Nanobody substitutions against zebrafish MYLIP-A

The starting design is a nanobody that the model cannot place with confidence on its target, the E3 ubiquitin-protein ligase MYLIP-A of Danio rerio. Every structure and outcome here comes from prediction, not from measurement.

Target sequence: MLCHVTRPDAVVMEIEVDAKANGEDCLNKVCRKLGIIEVDYFGLQFSGSKGENLWLNLRNRISQQMDNLTPCRLRLRVKFFVEPHLILQEQTRHLFFMHVKEDLHRGHLRMCSEQAQELSALLAQAEFGDYNQNTAKYWYTELCGSEPNQTTINSIIAKHKALEGLSQASVEYQALQLVSSLEHYGVEWHWARDAEAQRLAIGVGPEGIAICRDDFSLVNRISYPIIQIATQSGKSVYLTVTKESSDSVVLLFKLISNRAASGLYRAITETHAFYRCDT

Starting nanobody: EVKLVESGGGLVQPGGSLRLSCAASGFTFSADNMSWYRQTPGKQRDLVADIDSEGSTKYADSVKGRFTISRDNTKNTVYLQMNSLKPEDTAVYYCTTYYKVWTMDSGTETQYWGQGTQVTVSS

Folding the sequences together gives this model.
Amino acid sequence: MLCHVTRPDAVVMEIEVDAKANGEDCLNKVCRKLGIIEVDYFGLQFSGSKGENLWLNLRNRISQQMDNLTPCRLRLRVKFFVEPHLILQEQTRHLFFMHVKEDLHRGHLRMCSEQAQELSALLAQAEFGDYNQNTAKYWYTELCGSEPNQTTINSIIAKHKALEGLSQASVEYQALQLVSSLEHYGVEWHWARDAEAQRLAIGVGPEGIAICRDDFSLVNRISYPIIQIATQSGKSVYLTVTKESSDSVVLLFKLISNRAASGLYRAITETHAFYRCDT
Amino acid sequence: EVKLVESGGGLVQPGGSLRLSCAASGFTFSADNMSWYRQTPGKQRDLVADIDSEGSTKYADSVKGRFTISRDNTKNTVYLQMNSLKPEDTAVYYCTTYYKVWTMDSGTETQYWGQGTQVTVSS
């Protein structure tokens, strides 16, 4: 069975696995080819028939989870983010950096303009090297997707000049440190609706679950210790939580498909398990 | 309490037919996907057929055209009609549900499987 595994930098790897291979078998081959020992941070994603963004279950057969196998199309992504100083391999940090770069480009990360300018300078140093006045305008336009105004360009230039002589690995690390300070670092987002059909963004992160409106404004935050039970049934995820009154309340999240509901359910249980064991 | 009880297994000659049944209770059957898996000794459980809450079906390539999964939401029962049986269909057949419960106190997930029913295809 042939898998096309897209890296965070859009490079496609061709991975051949047994017809009965589990998701783990494919992930291990990908990580081996990349020289990654720290496999536990990563997963493989695929698209569902309704456009869902789904994690491949690593313990289950690939052929039983996917609609198309000719070829099997997967994406290598960071599944569990940690503080950059905990990452042992430079290649692992590089993949984290590439994932964060893609998320920034797609608008999935929010930051103030000072942080965005600092990050832009770090990206420019990592990709193009030391500041060069003859070509820097083209670099920043490419990184930002459109030409920044002159005040923004001047700020980026000043920050980029301060990075002179730093290696790609060094500035990638600094970029990860910056991004790790952001409020939603390591948070995985899921679209859902509540019992009243109001659209929600559900953020699953290291410390719990953020319930947000569709503009990502926070409505409520649920820490893992107050979750008694999580249930997935059909297109729905139910959380039984303990309120301050000691009573239990059941929260309902309805998603676009059974697979999306399973995805949110797995995000909650697996994220809790990962960070619980990591302490 | 969630329970899944398979029945209808047995010994049959090649080319024969069997109908498996799985009676379900303890969850909202009509809202959940149901599946049949099979297992031979020393091997992993393999998906045979899947049916969603709306009646849409999927089959393993090895059983397409021979096996039919169906459900009766009034009886909370899922069926597997197996026609043109071959010796390689010999296995223990399990039914399962997508309904899952995770408990914070134990940090464990409960997945629900029936006890299985033996299907043996031999002359």
């Amino acid at each position: 069975m042939l898998c096309h595994v897209t890296r965070p930098d859009a490079v496609v790897m061709e991975i051949e696995v047994d017809a009965k291979a589990n998701g783990e078998d494919c992930l291990n081959k990908v990580c081996r080819k990349l020289g990654i020992i720290e496999v536990d941070y990563f997963g493989l994603q695929f698209s569902g028939s309704k456009g869902e963004n789904l994690w491949l279950n690593l313990r289950n057969r690939i052929s039983q989870q996917m609609d198309n196998l000719t070829p099997c199309r997967l994406r290598l992504r960071v599944k569990f983010f940690v503080e950059p100083h905990l990452i042992l391999q430079e290649q692992t940090r590089h993949l984290f950096f590439m994932h964060v770069k893609e998320d920034l480009h797609r608008g999935h990360l929010r930051m103030c303009s000072e942080q965005a300018q600092e990050l832009s300078a770090l990206l420019a140093q990592a990709e193009f090297g030391d500041y060069n006045q003859n070509t820097a305008k083209y670099w920043y336009t490419e990184l930002c997707g459109s030409e920044p105004n002159q005040t923004t360009i001047n700020s980026i230039i000043a920050k980029h000049k301060a990075l002179e002589g730093l290696s790609q690995a060094s500035v990638e690390y600094q970029a990860l440190q910056l991004v790790s300070s952001l409020e939603h670092y390591g948070v995985e987002w899921h679209w859902a609706r509540d019992a009243e059909a109001q659209r929600l963004a559900i953020g699953v992160g290291p410390e719990g679950i953020a319930i947000c409106r569709d503009d990502f404004s926070l409505v409520n935050r649920i820490s893992y210790p107050i979750i008694q039970i999580a249930t997935q049934s059909g297109k729905s995820v139910y959380l039984t939580v303990t309120k301050e009154s000691s009573d239990s309340v059941v929260l309902l999240f309805k998603l676009i498909s059974n697979r999306a509901a399973s995805g949110l359910y797995r995000a909650i249980t697996e994220t809790h398990a990962f960070y619980r064991c990591d302490t | 309490e969630v329970k899944l009880v398979e029945s209808g297994g047995g010994l049959v000659q090649p080319g024969g037919s069997l109908r498996l049944s799985c009676a379900a209770s303890g969850f909202t059957f009509s809202a959940d996907n149901m599946s049949w898996y099979r297992q031979t000794p020393g091997k992993q459980r393999d998906l045979v057929a899947d049916i969603d809450s709306e009646g849409s079906t999927k089959y393993a390539d090895s059983v397409k055209g021979r096996f039919t999964i169906s459900r009766d939401n009034t009886k909370n029962t899922v069926y597997l009609q197996m026609n043109s049986l071959k010796p390689e269909d010999t296995a223990v057949y399990y039914c399962t549900t997508y309904y899952k419960v995770w408990t914070m106190d134990s940090g464990t997930e409960t997945q629900y499987w029936g006890q299985g029913t033996q299907v043996t295809v031999s002359s």

Residues are numbered sequentially along each chain, not by an antibody scheme. All substitutions are in the binder, and each variant is made from and compared with the best design so far, called the reference.

Variant 1. Problem: What do K100R and V101T do together in CDR3, the third binding loop? Solution: Computed binding goes up, and this variant becomes the reference. In the pose that emerges, R100 pairs its backbone with target strand residue Q232, hydrogen bonds to target Q232 and S262, and rests against target Y265, despite the nearby positive charge of target R266. T101 lies against target T231. Arginine's branched polar tip may suit this site, but neither substitution can be credited alone.

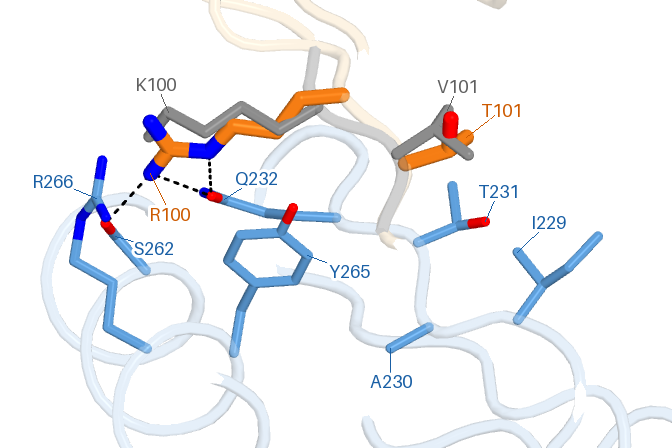
K100R and V101T near target T231, Q232, S262 and Y265, with old side chains gray, new ones orange and target residues blue. These views use one predicted model apiece and draw its polar contacts as dashes; the discussion ignores those that don't recur across predictions.

Variant 2. Problem: Does removing a methyl group with T101S matter? Solution: The ranking is essentially unchanged, and the reference keeps T101. Serine touches target T231 as threonine does, suggesting that the methyl is dispensable. Elsewhere, binder Q44 gains a hydrogen bond to target R61.

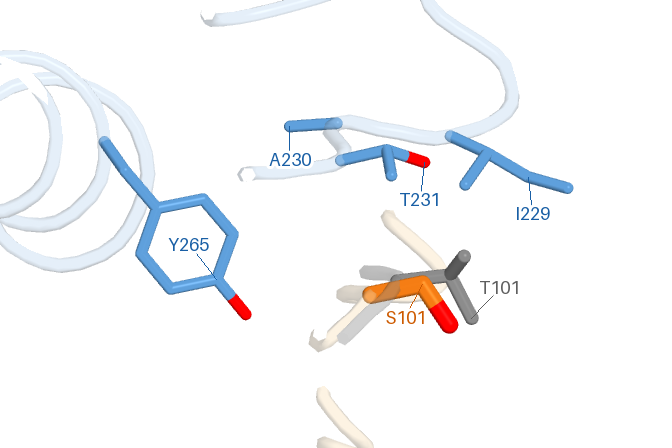
T101S beside target A230, T231 and Y265.

Variant 3. Problem: How does R100W, trading charge for an aromatic ring, fare? Solution: It ranks lower, so R100 stays. Tryptophan keeps the backbone bond to target Q232 and presses against target Y265 and R266, but lacks arginine's other hydrogen bonds to Q232 and S262. Binder D32 and N33 also lose their bonds to target S233 and N258. These polar contacts may be worth more than relief from charge repulsion.

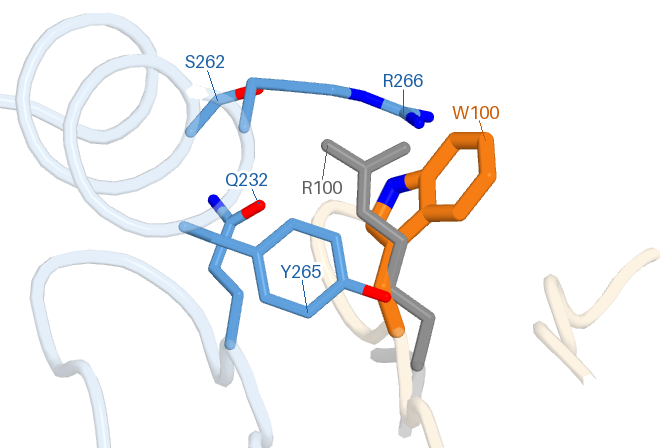
R100W among target Q232, S262, Y265 and R266.

Variant 4. Problem: What follows from G107S, farther along CDR3? Solution: The variant is far less likely to bind, by the model, and is set aside. Glycine only grazes target R276, yet with serine no reliable pose remains. Contacts do not explain this; perhaps the loop needs a backbone shape that glycine adopts most easily.

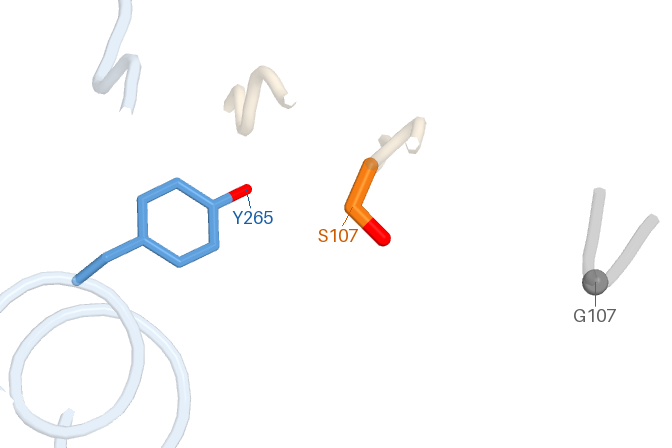
G107S near target Y265, with the old binder overlaid on the new pose.

Variant 5. Problem: What if R100K is paired with T101E? Solution: Computed binding drops sharply, and the reference stands. R100 and T101 sit against target Q232 and T231, whereas the variant cannot be placed confidently. Lysine may not reproduce arginine's hydrogen bonds, or glutamate may fit poorly beside the strand; the two effects cannot be separated.

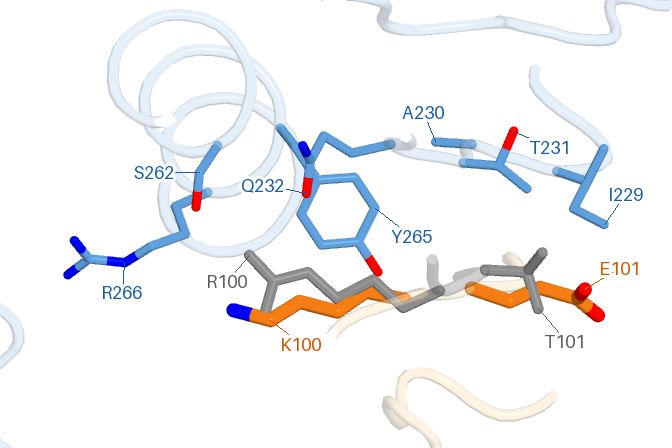
R100K and T101E with target T231, Q232, S262 and R266.

Variant 6. Problem: How does W102Y, exchanging one CDR3 aromatic for another, compare? Solution: It is computed to be favorable and is carried forward. Both residues pair backbones with target A230 and lean on target helix residues Y265 and T269. Tyrosine also reaches target H272, adding packing and a hydrogen bond, so its hydroxyl-tipped ring plausibly explains the gain.

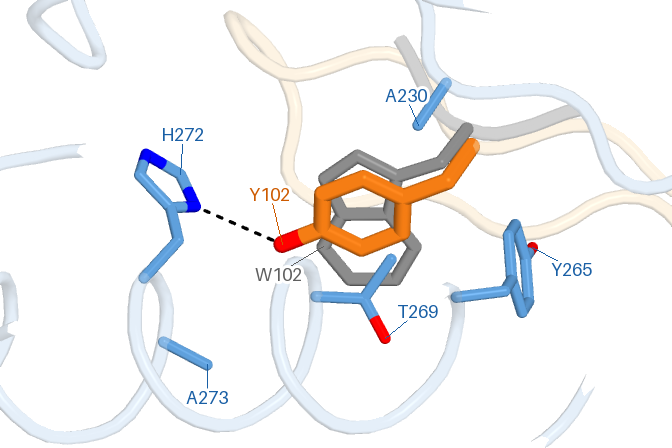
W102Y alongside target A230, Y265, T269 and H272.

Variant 7. Problem: What comes of A31R in CDR1 with Y99H in CDR3? Solution: The variant is expected to be a weaker binder, and neither substitution is kept. Like alanine, R31 merely brushes target G234 and K235. Y99 covers target T231 and S233, while histidine hydrogen bonds to S233 but leaves T231. Binder T101 also loses T231, and binder D32 loses S233. Poorer coverage of this strand may be the cost.

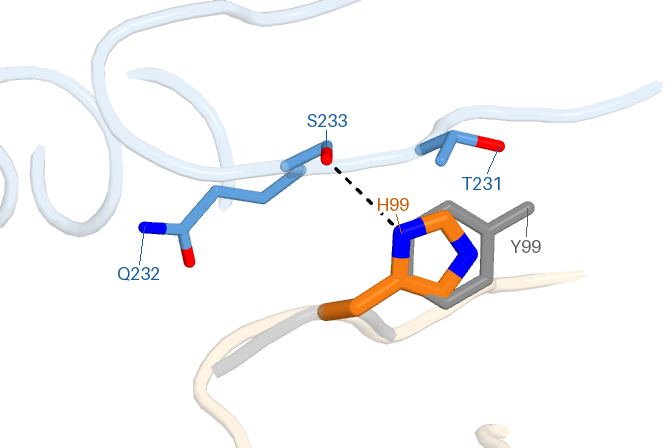
Y99H next to target T231, Q232 and S233.

Variant 8. Problem: With Y102 now present, how does G107S fare? Solution: It again ranks far lower, and G107 stays. Glycine's light touch on target R276 gives way to a complex with no dependable arrangement. The repeat supports the inference that this position governs loop shape.

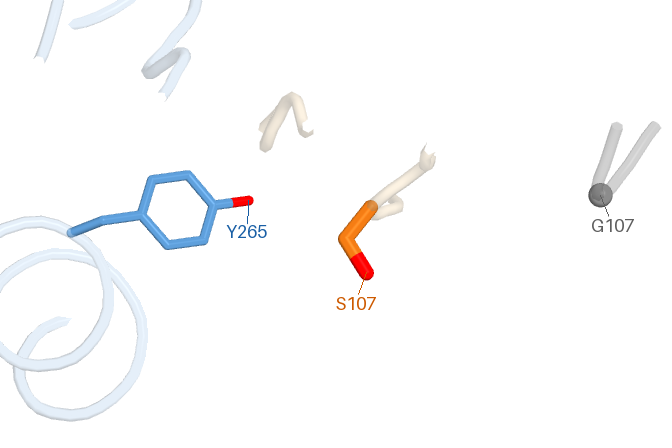
G107S and target Y265, with the old binder superimposed on the new pose.

Variant 9. Problem: What is the effect of Y102F with M104A in CDR3? Solution: Computed binding goes down, leaving the reference unchanged. Backbone pairing with target A230 and Q228 survives, but F102 lacks tyrosine's packing and hydrogen bond with target H272. Alanine gives up methionine's contacts with target Y224, I227 and H272. Either loss, or both, could be responsible.

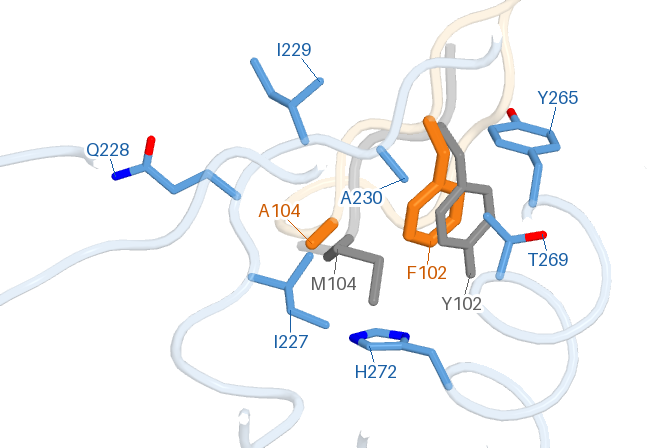
Y102F and M104A with target I227, Q228, A230, Y265 and H272.

Variant 10. Problem: Where does D32N in CDR1, combined with M104F, land? Solution: It ranks higher and becomes the reference. N32 preserves aspartate's hydrogen bonds to target S233 and the backbone of target G234. F104 loses a backbone bond to target R276, but retains methionine's packing and extends it to target I229, A230 and I268. Better filling between strand and helix is a likely reason, although removing the charge of D32 may contribute.

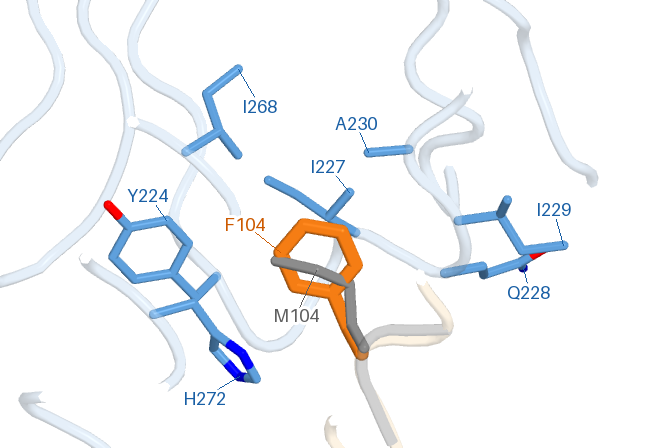
M104F among target Y224, I227, I229, I268 and H272.

Variant 11. Problem: What about K58Y in CDR2 together with R100M? Solution: The pair is computed to be unfavorable and is dropped. Y58 removes a positive charge near target R259, but only skims target S63 and Q64. M100 keeps just glancing contacts where arginine bonds to the backbone of target Q232 and lies on target Y265. That loosening may outweigh gains elsewhere, including a salt bridge from binder E109 to target R266.

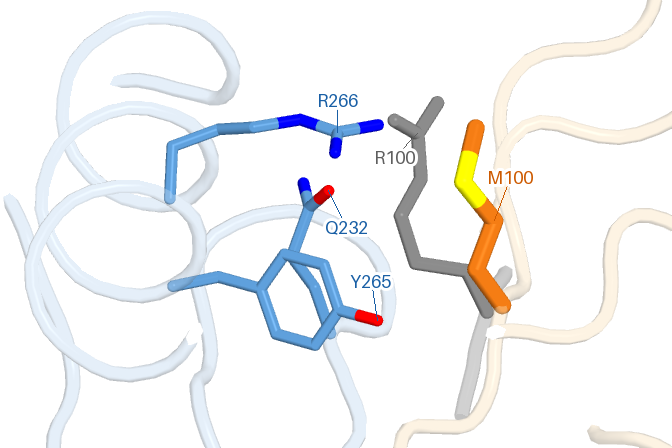
R100M near target Q232, Y265 and R266.

Variant 12. Problem: How does the design respond to A31T, N32H and Y99S? Solution: It is expected to be a much weaker binder, so the reference holds. In the reference, A31 hardly engages, N32 bonds to target S233 and G234, and Y99 rests on target T231 and S233. The variant has no trustworthy pose, so disruption around S233 is only a plausible explanation.

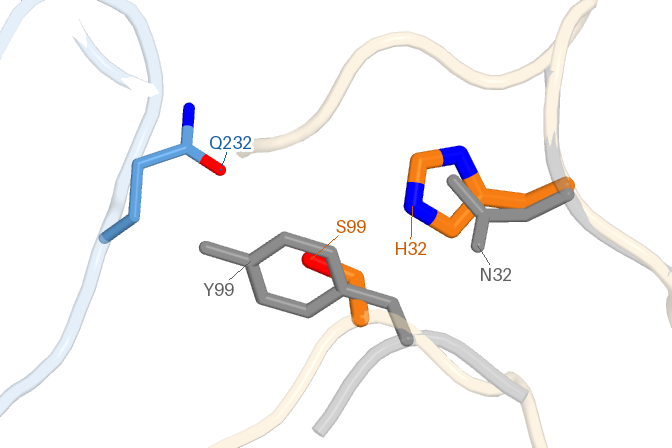
N32H and Y99S near target Q232, with the old binder laid over the new pose.

Variant 13. Problem: What happens with A31N, S53Q, F104H and G107Q, spanning all three loops? Solution: Computed binding falls steeply, and none is retained. The model no longer settles on a pose. A31, S53 and G107 make only faint contacts in the reference, whereas F104 is closely packed. A more polar ring at 104 and the loss of glycine at 107 are both suspects, though neither is isolated.

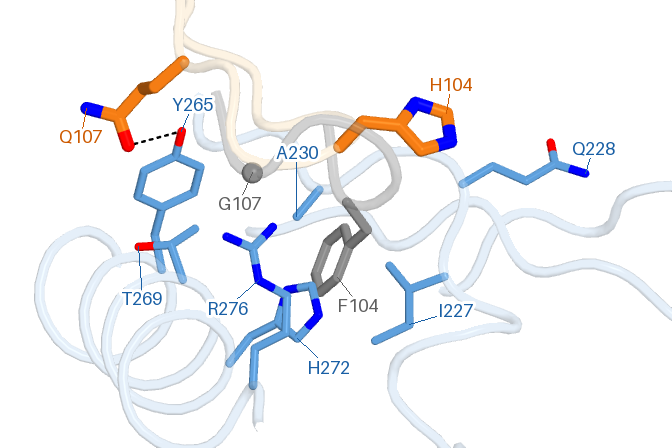
F104H and G107Q with target I227, A230, H272 and R276.

Variant 14. Problem: How do A31D and N33T in CDR1 combine with S106E and Q111Y in CDR3? Solution: By the model, this variant is more likely to bind, and it becomes the reference. D31 stays at the fringe of target S233 and G234, while T33 loses asparagine's hydrogen bond to target N258. E106 keeps serine's backbone bond to target R276, and binder position 111 has no consistent partner before or after. These contacts do not account for the improvement.

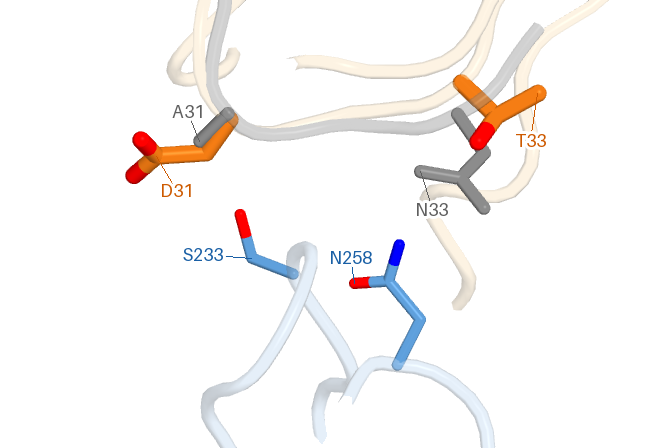
A31D and N33T near target S233 and N258.

Variant 15. Problem: What results from D31A, Y99W, E106S and Y111Q? Solution: The variant ranks far lower and is not kept. W99 touches target T231 and S233 as tyrosine does, A31 gains a backbone bond to target G234, and binder positions 106 and 111 show no change in contacts. However, binder R100 loses its hydrogen bonds to target Q232, and binder T101 its backbone bond to target Y265. Since the other substitutions restore earlier residues, the bulkier W99 may be disturbing its neighbors, but it is not tested alone.

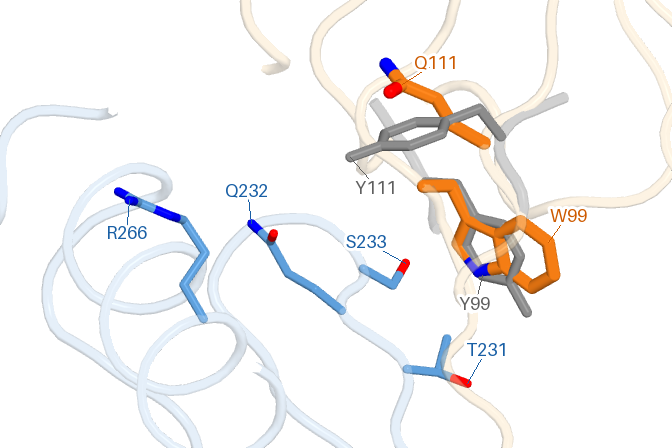
Y99W and Y111Q with target T231, Q232, S233 and R266.

The best design overall is variant 14, which ranks far above the start and carries A31D, D32N, N33T, K100R, V101T, W102Y, M104F, S106E and Q111Y.

Final nanobody: EVKLVESGGGLVQPGGSLRLSCAASGFTFSDNTMSWYRQTPGKQRDLVADIDSEGSTKYADSVKGRFTISRDNTKNTVYLQMNSLKPEDTAVYYCTTYYRTYTFDEGTETYYWGQGTQVTVSS

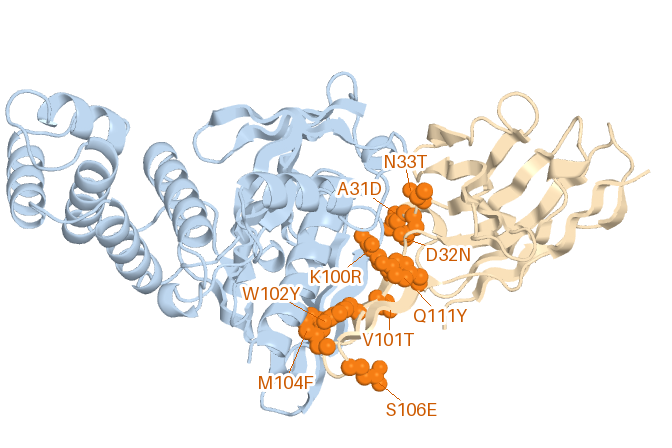
The final complex, with the target pale blue, the binder pale orange and side chains that differ from the start as orange spheres.

What, then, does this target want? The predictions favor a CDR3 whose backbone at 100, 102 and 104 pairs with target Q232, A230 and Q228, while its side chains reach the adjacent helix. They prefer arginine at 100 for hydrogen bonding, tyrosine at 102 to engage target H272, and a large hydrophobic residue such as phenylalanine at 104. Small, polar threonine or serine serves at 101.

Around this core, the favored design sets binder Y99 on target T231 and S233, and bonds binder N32 to target S233 and G234. Binder E54 forms a salt bridge with target K235, binder E109 bonds to target Y265, and the backbones of binder D105 and E106 bond to target R276.

The predictions argue most directly against serine in place of G107 and tryptophan in place of R100. With less certainty, because the substitutions come in groups, they also disfavor replacing Y99, putting a charge at 101, and making 104 small or polar.